The target was the UPF0149 protein CGSHiGG_07585 from Haemophilus influenzae.

Target sequence: MLISHSDLNQQLKSAGIGFNATELHGFLSGLLCGGLKDQSWLPLLYQFSNDNHAYPTGLVQPVTELYEKISQTLSDVEGFTFELGLTEDENVFAQADSLSDWANQFLLGLGLAQPKLAKEKGEIGEAVDDLQDICQLGYDEDDNEEELAEALEEIIEYVRTIAMLFYSHFNEEEIESKPVLH

Starting nanobody, numbered sequentially: QVQLVESGGGLVQPGGSLRLSCVASGFPFGSRGLSLMGWFRQAPGKEREGLSLIHINLSGLTSYSDSVKGRFTISRDNAKNTVYLQMNSLKPEDTAVYYCVALRLEDSKLRYYWGQGTQVTVSS

Here is the predicted structure of the unmutated complex.
Amino acid sequence: MLISHSDLNQQLKSAGIGFNATELHGFLSGLLCGGLKDQSWLPLLYQFSNDNHAYPTGLVQPVTELYEKISQTLSDVEGFTFELGLTEDENVFAQADSLSDWANQFLLGLGLAQPKLAKEKGEIGEAVDDLQDICQLGYDEDDNEEELAEALEEIIEYVRTIAMLFYSHFNEEEIESKPVLH
Amino acid sequence: QVQLVESGGGLVQPGGSLRLSCVASGFPFGSRGLSLMGWFRQAPGKEREGLSLIHINLSGLTSYSDSVKGRFTISRDNAKNTVYLQMNSLKPEDTAVYYCVALRLEDSKLRYYWGQGTQVTVSS
């Protein structure tokens, strides 16, 4: 049974883990989209989120289930079921911060799986540049919240699309890009 | 200053087609940076609805709402700073004001730019 975002966030915090649930989701998604498929995802997670210390035993299982779910949804290109693990907070500014946090850890994971990422060109290179911009996403408190929410929804869909584009590209599966990824 | 100018609206019969154009100025097409353009519409008494977006840089990635997927096609001509919406198999429910939009990340902030709108009327 997949742990909820809020329960996972609480367990990570209680264990003193350096990632919250959004950052964890972003990091794991980045590793998978970069083509990492072996067991090294767990030592890497420990290295970057817990100073090379293993997670408590009770947390390892729900984290492993999350990793497997992310892998399943990324591999199901036709289903388009992959979602970002963003905050459940309905506040639009919290959601913007969450997207930035997700993007930061996604790029970390992607770069660990693909050390030559900075040399990518074309669609992949542009998508990397866009994610780097999203990592710096900010807002004015005076911004129109409804327009920001509309814009953020579109950017989230774009990030879903480019995550699946990365997955397709780096996993060398014969996934057709028909229909167009969203 | 960013400006978006729509054209191509009008009256059409059900089942017919229209092609909308949006000419943009005030920012570079094809340059590096997150820049999406596309179309929203608003029918009388309804909330505005996102229809389609296209990345105007290298990738050309597109998205469509379920209500128009398969009937509408977004495209771009970066040399003309123009985005198009080809609307086929039009229905009376497609009657609305259609707005060109640009979504850009400027100084690390999301900015939405809107055109003046063009009326599309599908009447039986």
């Amino acid at each position: 049974m997949l742990i909820s975002h809020s329960d996972l966030n609480q367990q990570l915090k209680s264990a003193g883990i350096g990632f919250n649930a959004t950052e964890l989701h972003g990091f794991l998604s980045g590793l998978l989209c970069g083509g990492l498929k072996d067991q090294s995802w767990l030592p890497l997670l420990y290295q970057f989120s817990n100073d090379n210390h293993a997670y408590p035993t009770g947390l390892v299982q729900p984290v492993t289930e999350l990793y497997e779910k992310i892998s399943q949804t990324l591999s199901d290109v036709e289903g388009f079921t992959f979602e970002l693990g963003l905050t459940e907070d309905e506040n639009v500014f919290a959601q913007a911060d969450s997207l930035s946090d997700w993007a930061n850890q996604f790029l970390l994971g992607l770069g660990l799986a693909q050390p030559k990422l900075a040399k990518e060109k074309g669609e992949i290179g542009e998508a990397v540049d866009d994610l780097q911009d999203i990592c710096q996403l900010g807002y004015d408190e005076d911004d129109n919240e409804e327009e920001l929410a509309e814009a953020l929804e579109e950017i989230i869909e774009y990030v879903r699309t480019i995550a699946m584009l990365f997955y397709s590209h780096f996993n060398e599966e014969e996934i057709e890009s028909k229909p167009v990824l969203h | 200053q960013v400006q978006l100018v729509e054209s191509g609206g009008g009256l059409v019969q059900p089942g017919g087609s229209l092609r909308l154009s949006c000419v943009a100025s005030g920012f570079p097409f094809g340059s590096r940076g997150l820049s999406l353009m596309g179309w929203f519409r608003q029918a009388p008494g309804k909330e505005r609805e996102g229809l389609s977006l296209i990345h105007i840089n290298l990738s050309g990635l597109t998205s469509y709402s379920d209500s128009v997927k398969g009937r509408f096609t977004i495209s771009r001509d970066n040399a003309k700073n123009t985005v198009y919406l080809q609307m086929n198999s039009l229905k009376p429910e497609d009657t609305a004001v259609y707005y060109c939009v640009a979504l850009r990340l400027e100084d690390s902030k999301l900015r939405y730019y809107w055109g003046q709108g063009t009326q599309v009327t599908v009447s039986s």

All structures and effects on binding described here were computed predictions, presumably reasonable, rather than measurements.

## Round 1: Y112R

The binder's Tyr112, in CDR3, rested against target Glu150 and Ala151. Replacing it with arginine was predicted to help binding, and this design became the reference, the best so far and the basis for further edits. Arg112 kept the alanine contact and formed salt bridges with target Glu147, Glu150 and Glu154, an acidic cluster that probably suited it better than tyrosine.

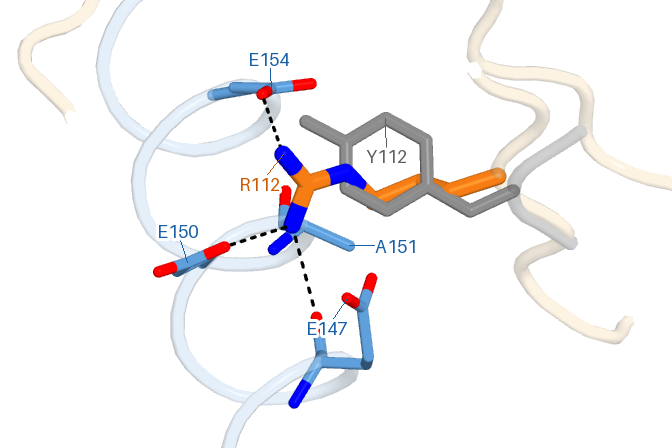
Y112R beside target Glu147, Glu150, Ala151 and Glu154, with the old side chain gray, the new one orange and target residues blue. Here and below, any dashes link polar atoms that lie close in one sampled model; only those that persist from model to model count as bonds in the text.

## Round 2: L110F

Leu110, in CDR3, packed against target Leu137, Ala151 and Ile155. When phenylalanine was modeled there, the complex was greatly destabilized, and the reference stood. No reliable binding pose emerged, but the rigid ring may have been too bulky for this hydrophobic patch.

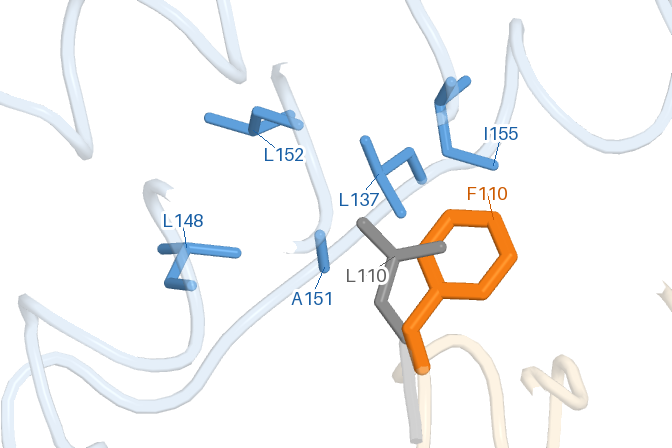
L110F among target Leu137, Leu148, Ala151, Leu152 and Ile155.

## Round 3: L36R

Leu36, in CDR1, lay against target Tyr158. In terms of predicted binding, L36R was a large step backward and was discarded. The binder could not be placed with confidence. Even on an acidic target, a long, charged side chain was perhaps hard to accommodate at a nonpolar contact.

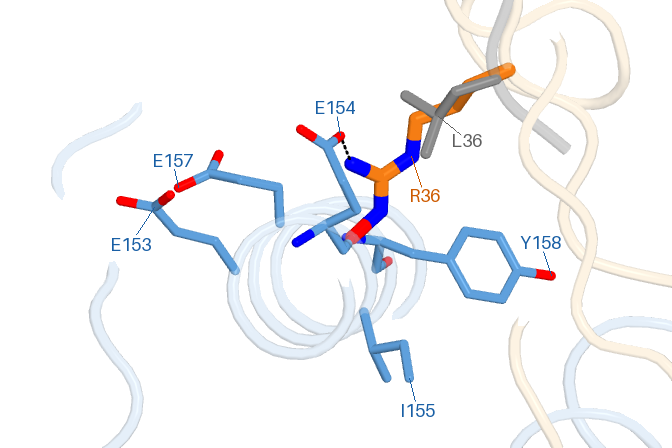
L36R near target Glu154, Glu157 and Tyr158, with the old binder superimposed on the new pose.

## Round 4: R32G/L58V/S108N

Arg32 in CDR1 formed a salt bridge with target Asp129. Leu58 in CDR2 touched target Glu126 and made a backbone hydrogen bond to it, while Ser108 in CDR3 paired backbone to backbone with target Gly138. The predicted change in binding was an increase, and all three edits entered the reference.

Gly32 had no steady target partner. Val58 and Asn108 preserved the backbone bonds and added packing on target Gly122 and Gln136, respectively. These additions may have outweighed the lost salt bridge, but no single edit could be credited.

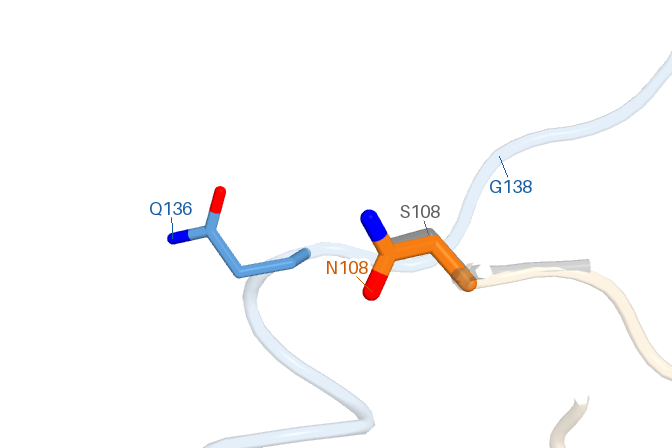
S108N beside target Gln136 and Gly138.

## Round 5: H55Y/N57S/L110F

In CDR2, His55 packed against target Glu126 and Tyr158 and hydrogen-bonded to Asp130, while the binder's Asn57 only grazed that glutamate. In CDR3, Leu110 met target Leu137, Ala151, Leu152 and Ile155. Together, the edits were predicted to hurt binding severely, and none was kept. No dependable pose was found. L110F alone had done similar damage, so the other two edits could not be judged.

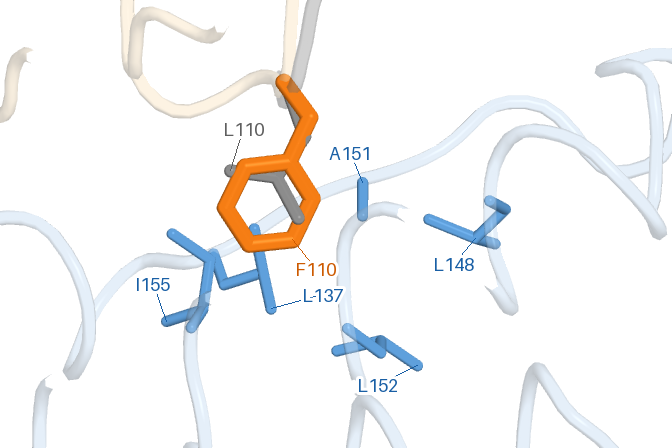
L110F, one of the three edits, near target Leu137, Ala151, Leu152 and Ile155.

## Round 6: L110F

The binder's Leu110, still contacting the same nonpolar residues, was next edited alone. When L110F was modeled, the complex was again strongly destabilized, and leucine stayed. The pose remained uncertain, suggesting that the edits of round 4 had not made room for the ring.

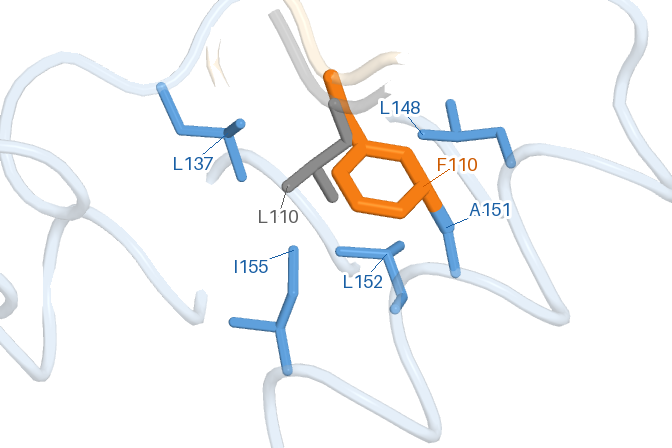
L110F with target Leu137, Leu148, Ala151, Leu152 and Ile155.

## Round 7: H55N

His55 in CDR2 lay against target Glu126 and Tyr158, with a hydrogen bond to Asp130. For predicted binding, H55N was a large improvement, and it became part of the reference.

Asn55 hydrogen-bonded to target Glu126 and Tyr158. Elsewhere, binder Val58 gained contact with target Glu123, and binder Lys109 lost its packing on target Asp140. The compact amide probably fitted this polar site better than the ring, turning packing contacts into hydrogen bonds.

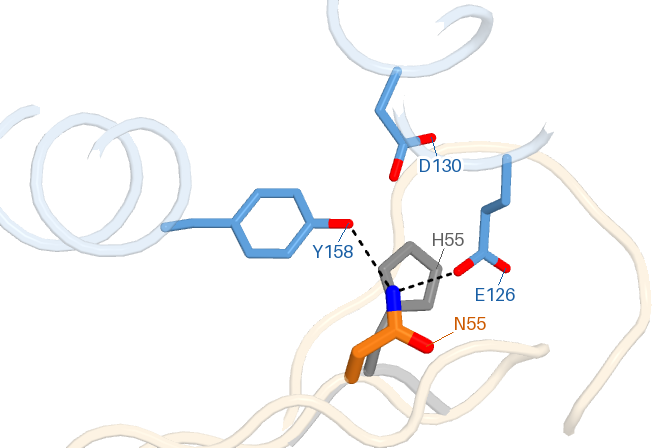
H55N beside target Glu126, Asp130 and Tyr158.

## Round 8: L61I

Leu61, in CDR2, packed against target Thr161, Ile162 and Leu165. The computed change in binding for L61I was negligible, and the reference was retained. Of those partners, Ile61 kept only Thr161, but binder Thr62 gained hydrogen bonds to the backbone of target Leu181 and His182. Gains and losses may have roughly cancelled.

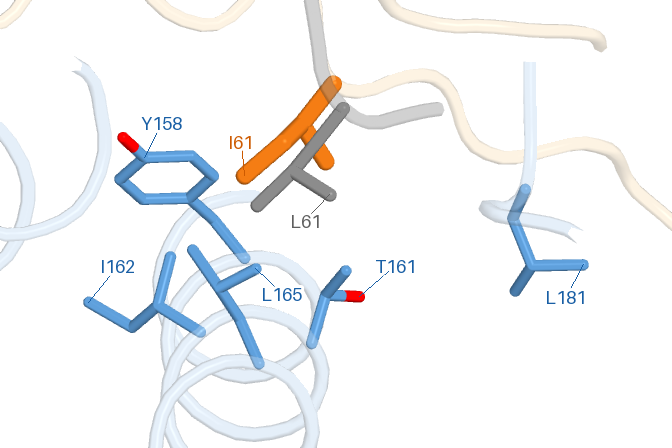
L61I near target Thr161, Ile162, Leu165 and Leu181.

## Round 9: L110F

With Asn55 now in the binder, its Leu110 still contacted target Leu137, Ala151, Leu152 and Ile155. L110F was predicted to hurt binding and was dropped. The penalty was smaller than before, and this time the contacts could be read: Phe110 touched target Leu137 and Ile155 but lost Ala151 and Leu152. Shape apparently mattered here as well as hydrophobicity.

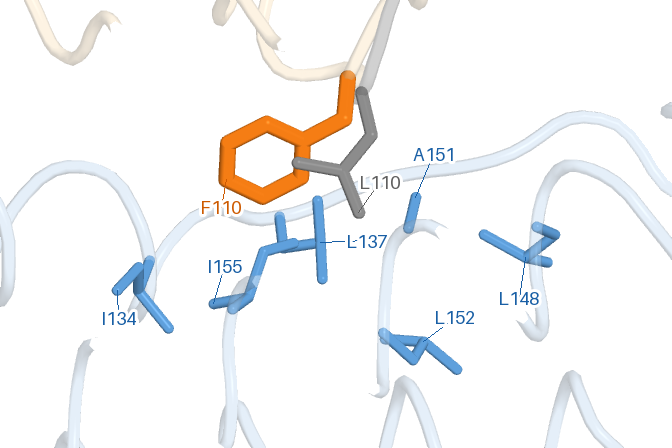
L110F among target Ile134, Leu137, Ala151, Leu152 and Ile155.

## Round 10: K109I

Lys109, in CDR3, leaned on target Tyr139 and formed a salt bridge with Asp140. Modeling K109I destabilized the complex, so lysine stayed. Ile109 packed against target Gly138 and Tyr139, but nonpolar contact seemingly could not replace the charge pair.

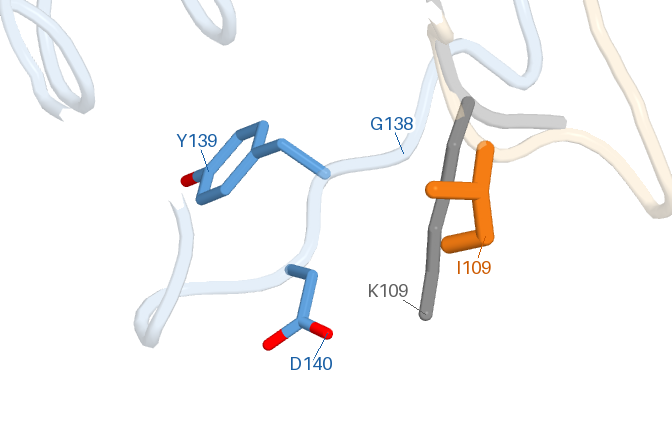
K109I beside target Gly138, Tyr139 and Asp140.

## Round 11: R112Y

The binder's Arg112 bridged to target Glu147, Glu150 and Glu154 and touched Ala151. In terms of predicted binding, restoring tyrosine was a large step back from the reference, which stood. Tyr112 packed against target Glu147, Leu148 and Ala151 and hydrogen-bonded to the Leu148 backbone. These contacts apparently fell short of the salt bridges, in agreement with round 1.

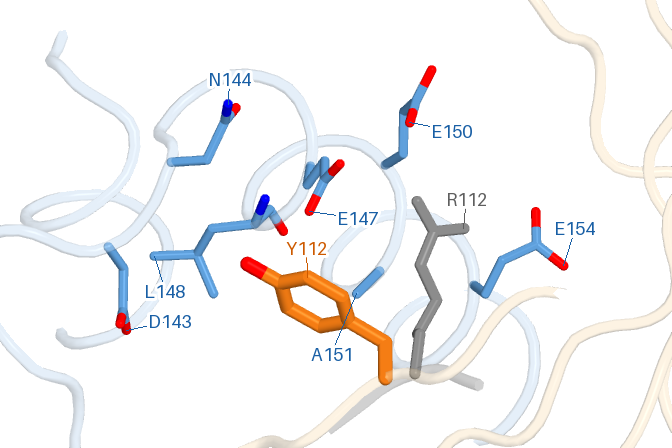
R112Y near target Glu147, Leu148, Glu150, Ala151 and Glu154.

## Round 12: L105V

Leu105, in CDR3, touched target Asp133. Predicted binding showed essentially no change with L105V, and the edit was not adopted. Val105 kept that contact and added target Leu137, while binder Leu34 lost target Ile155, among other shifts. The position seemed to tolerate either aliphatic side chain.

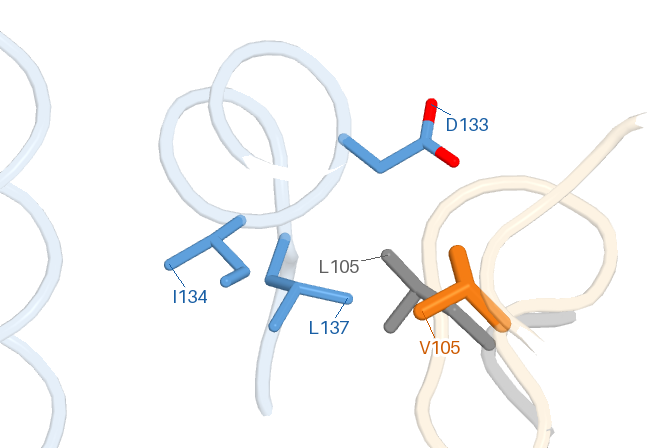
L105V beside target Asp133, Ile134 and Leu137.

## Round 13: K109T

The binder's Lys109, lying against target Tyr139 and paired with Asp140, was changed to threonine. This hurt predicted binding, and the reference was unchanged. Thr109 merely brushed target Gly138 and Tyr139. A nonpolar and a small polar replacement had now both fallen short, pointing to the missing salt bridge as the likely cause.

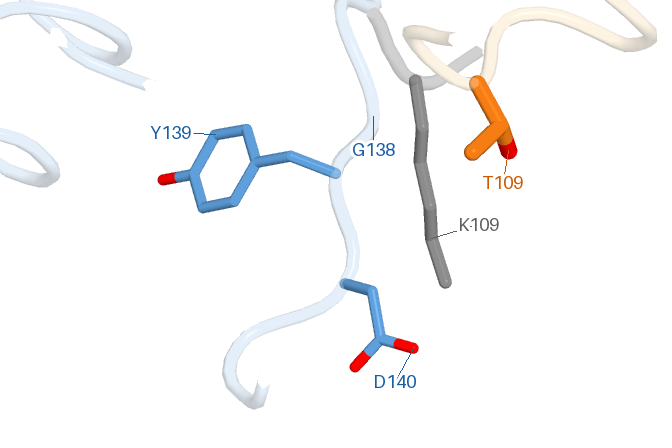
K109T beside target Gly138, Tyr139 and Asp140.

## Round 14: R112H

Arg112 in CDR3 still engaged target Glu147, Glu150, Ala151 and Glu154. When histidine was modeled instead, the complex was about as stable, and arginine was kept.

His112 made no salt bridges, but hydrogen-bonded to target Asp143 and packed against it, Glu147, Leu148 and Ala151. Binder Leu34 and Asn55 also gained hydrogen bonds. Salt bridges were thus apparently not the only solution: histidine seemed to find a compensating polar fit that the larger tyrosine did not.

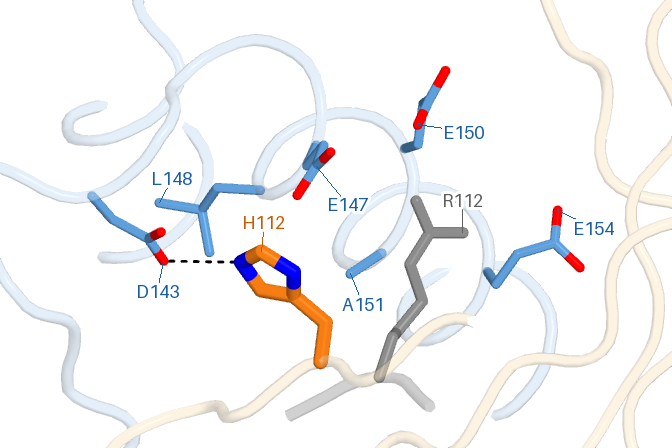
R112H near target Asp143, Glu147, Leu148 and Ala151.

## Round 15: N57H

Asn57, in CDR2, made only glancing contact with target Glu126. For predicted binding, N57H was a step backward and was not carried forward. His57 both packed against and hydrogen-bonded to that glutamate, so its own contacts did not explain the result. The ring may have displaced its neighbors, since binder Val58 lost target Glu123 and binder Leu61 lost target Ile162.

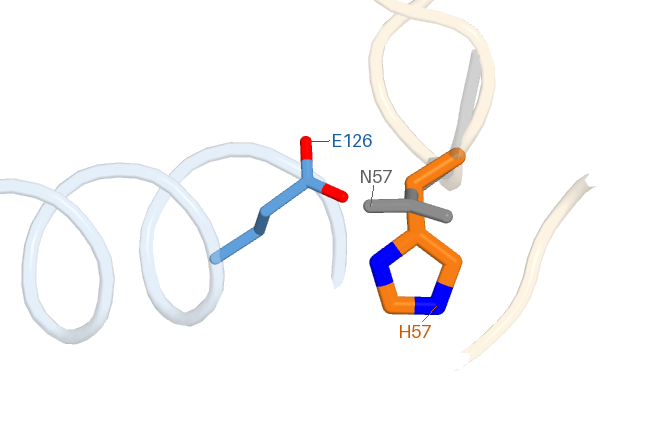
N57H beside target Glu126.

## The final design and the target's preferences

The best design was the reference established in round 7, carrying R32G/H55N/L58V/S108N/Y112R. It was predicted to bind far better than the starting nanobody, with a confidently modeled interface.

Final sequence: QVQLVESGGGLVQPGGSLRLSCVASGFPFGSGGLSLMGWFRQAPGKEREGLSLININVSGLTSYSDSVKGRFTISRDNAKNTVYLQMNSLKPEDTAVYYCVALRLEDNKLRRYWGQGTQVTVSS

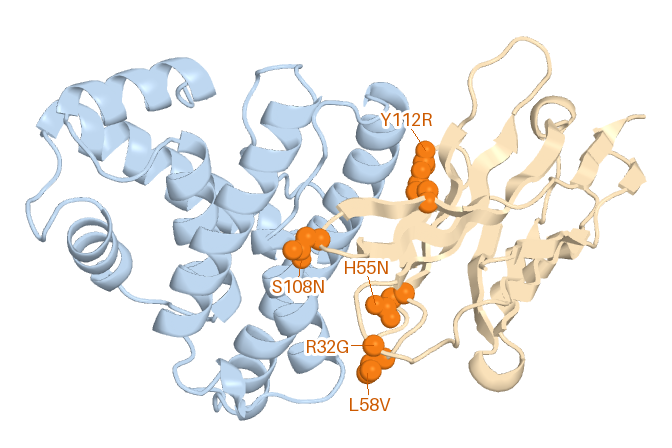
The final complex, with the target pale blue, the binder pale orange and side chains that differ from the start as orange spheres.

The predictions favored a binder that combined aliphatic packing on the target's helices with polar partners for its acidic residues. In CDR3, this meant leucine at 110 against target Leu137, Ala151, Leu152 and Ile155, lysine at 109 for target Asp140, and arginine at 112 for the glutamate cluster, with histidine a comparable alternative. Target Tyr158 was met by binder Leu34 and Leu36 and by a small amide at position 55, which also bonded to target Glu126. Backbone hydrogen bonds from binder positions 58 and 108 survived changes of side chain, and positions 61 and 105 each tolerated a similar aliphatic residue.

In the binder, the predictions disfavored phenylalanine at 110, arginine at 36, tyrosine at 112, histidine at 55 or 57, and loss of the charge at 109.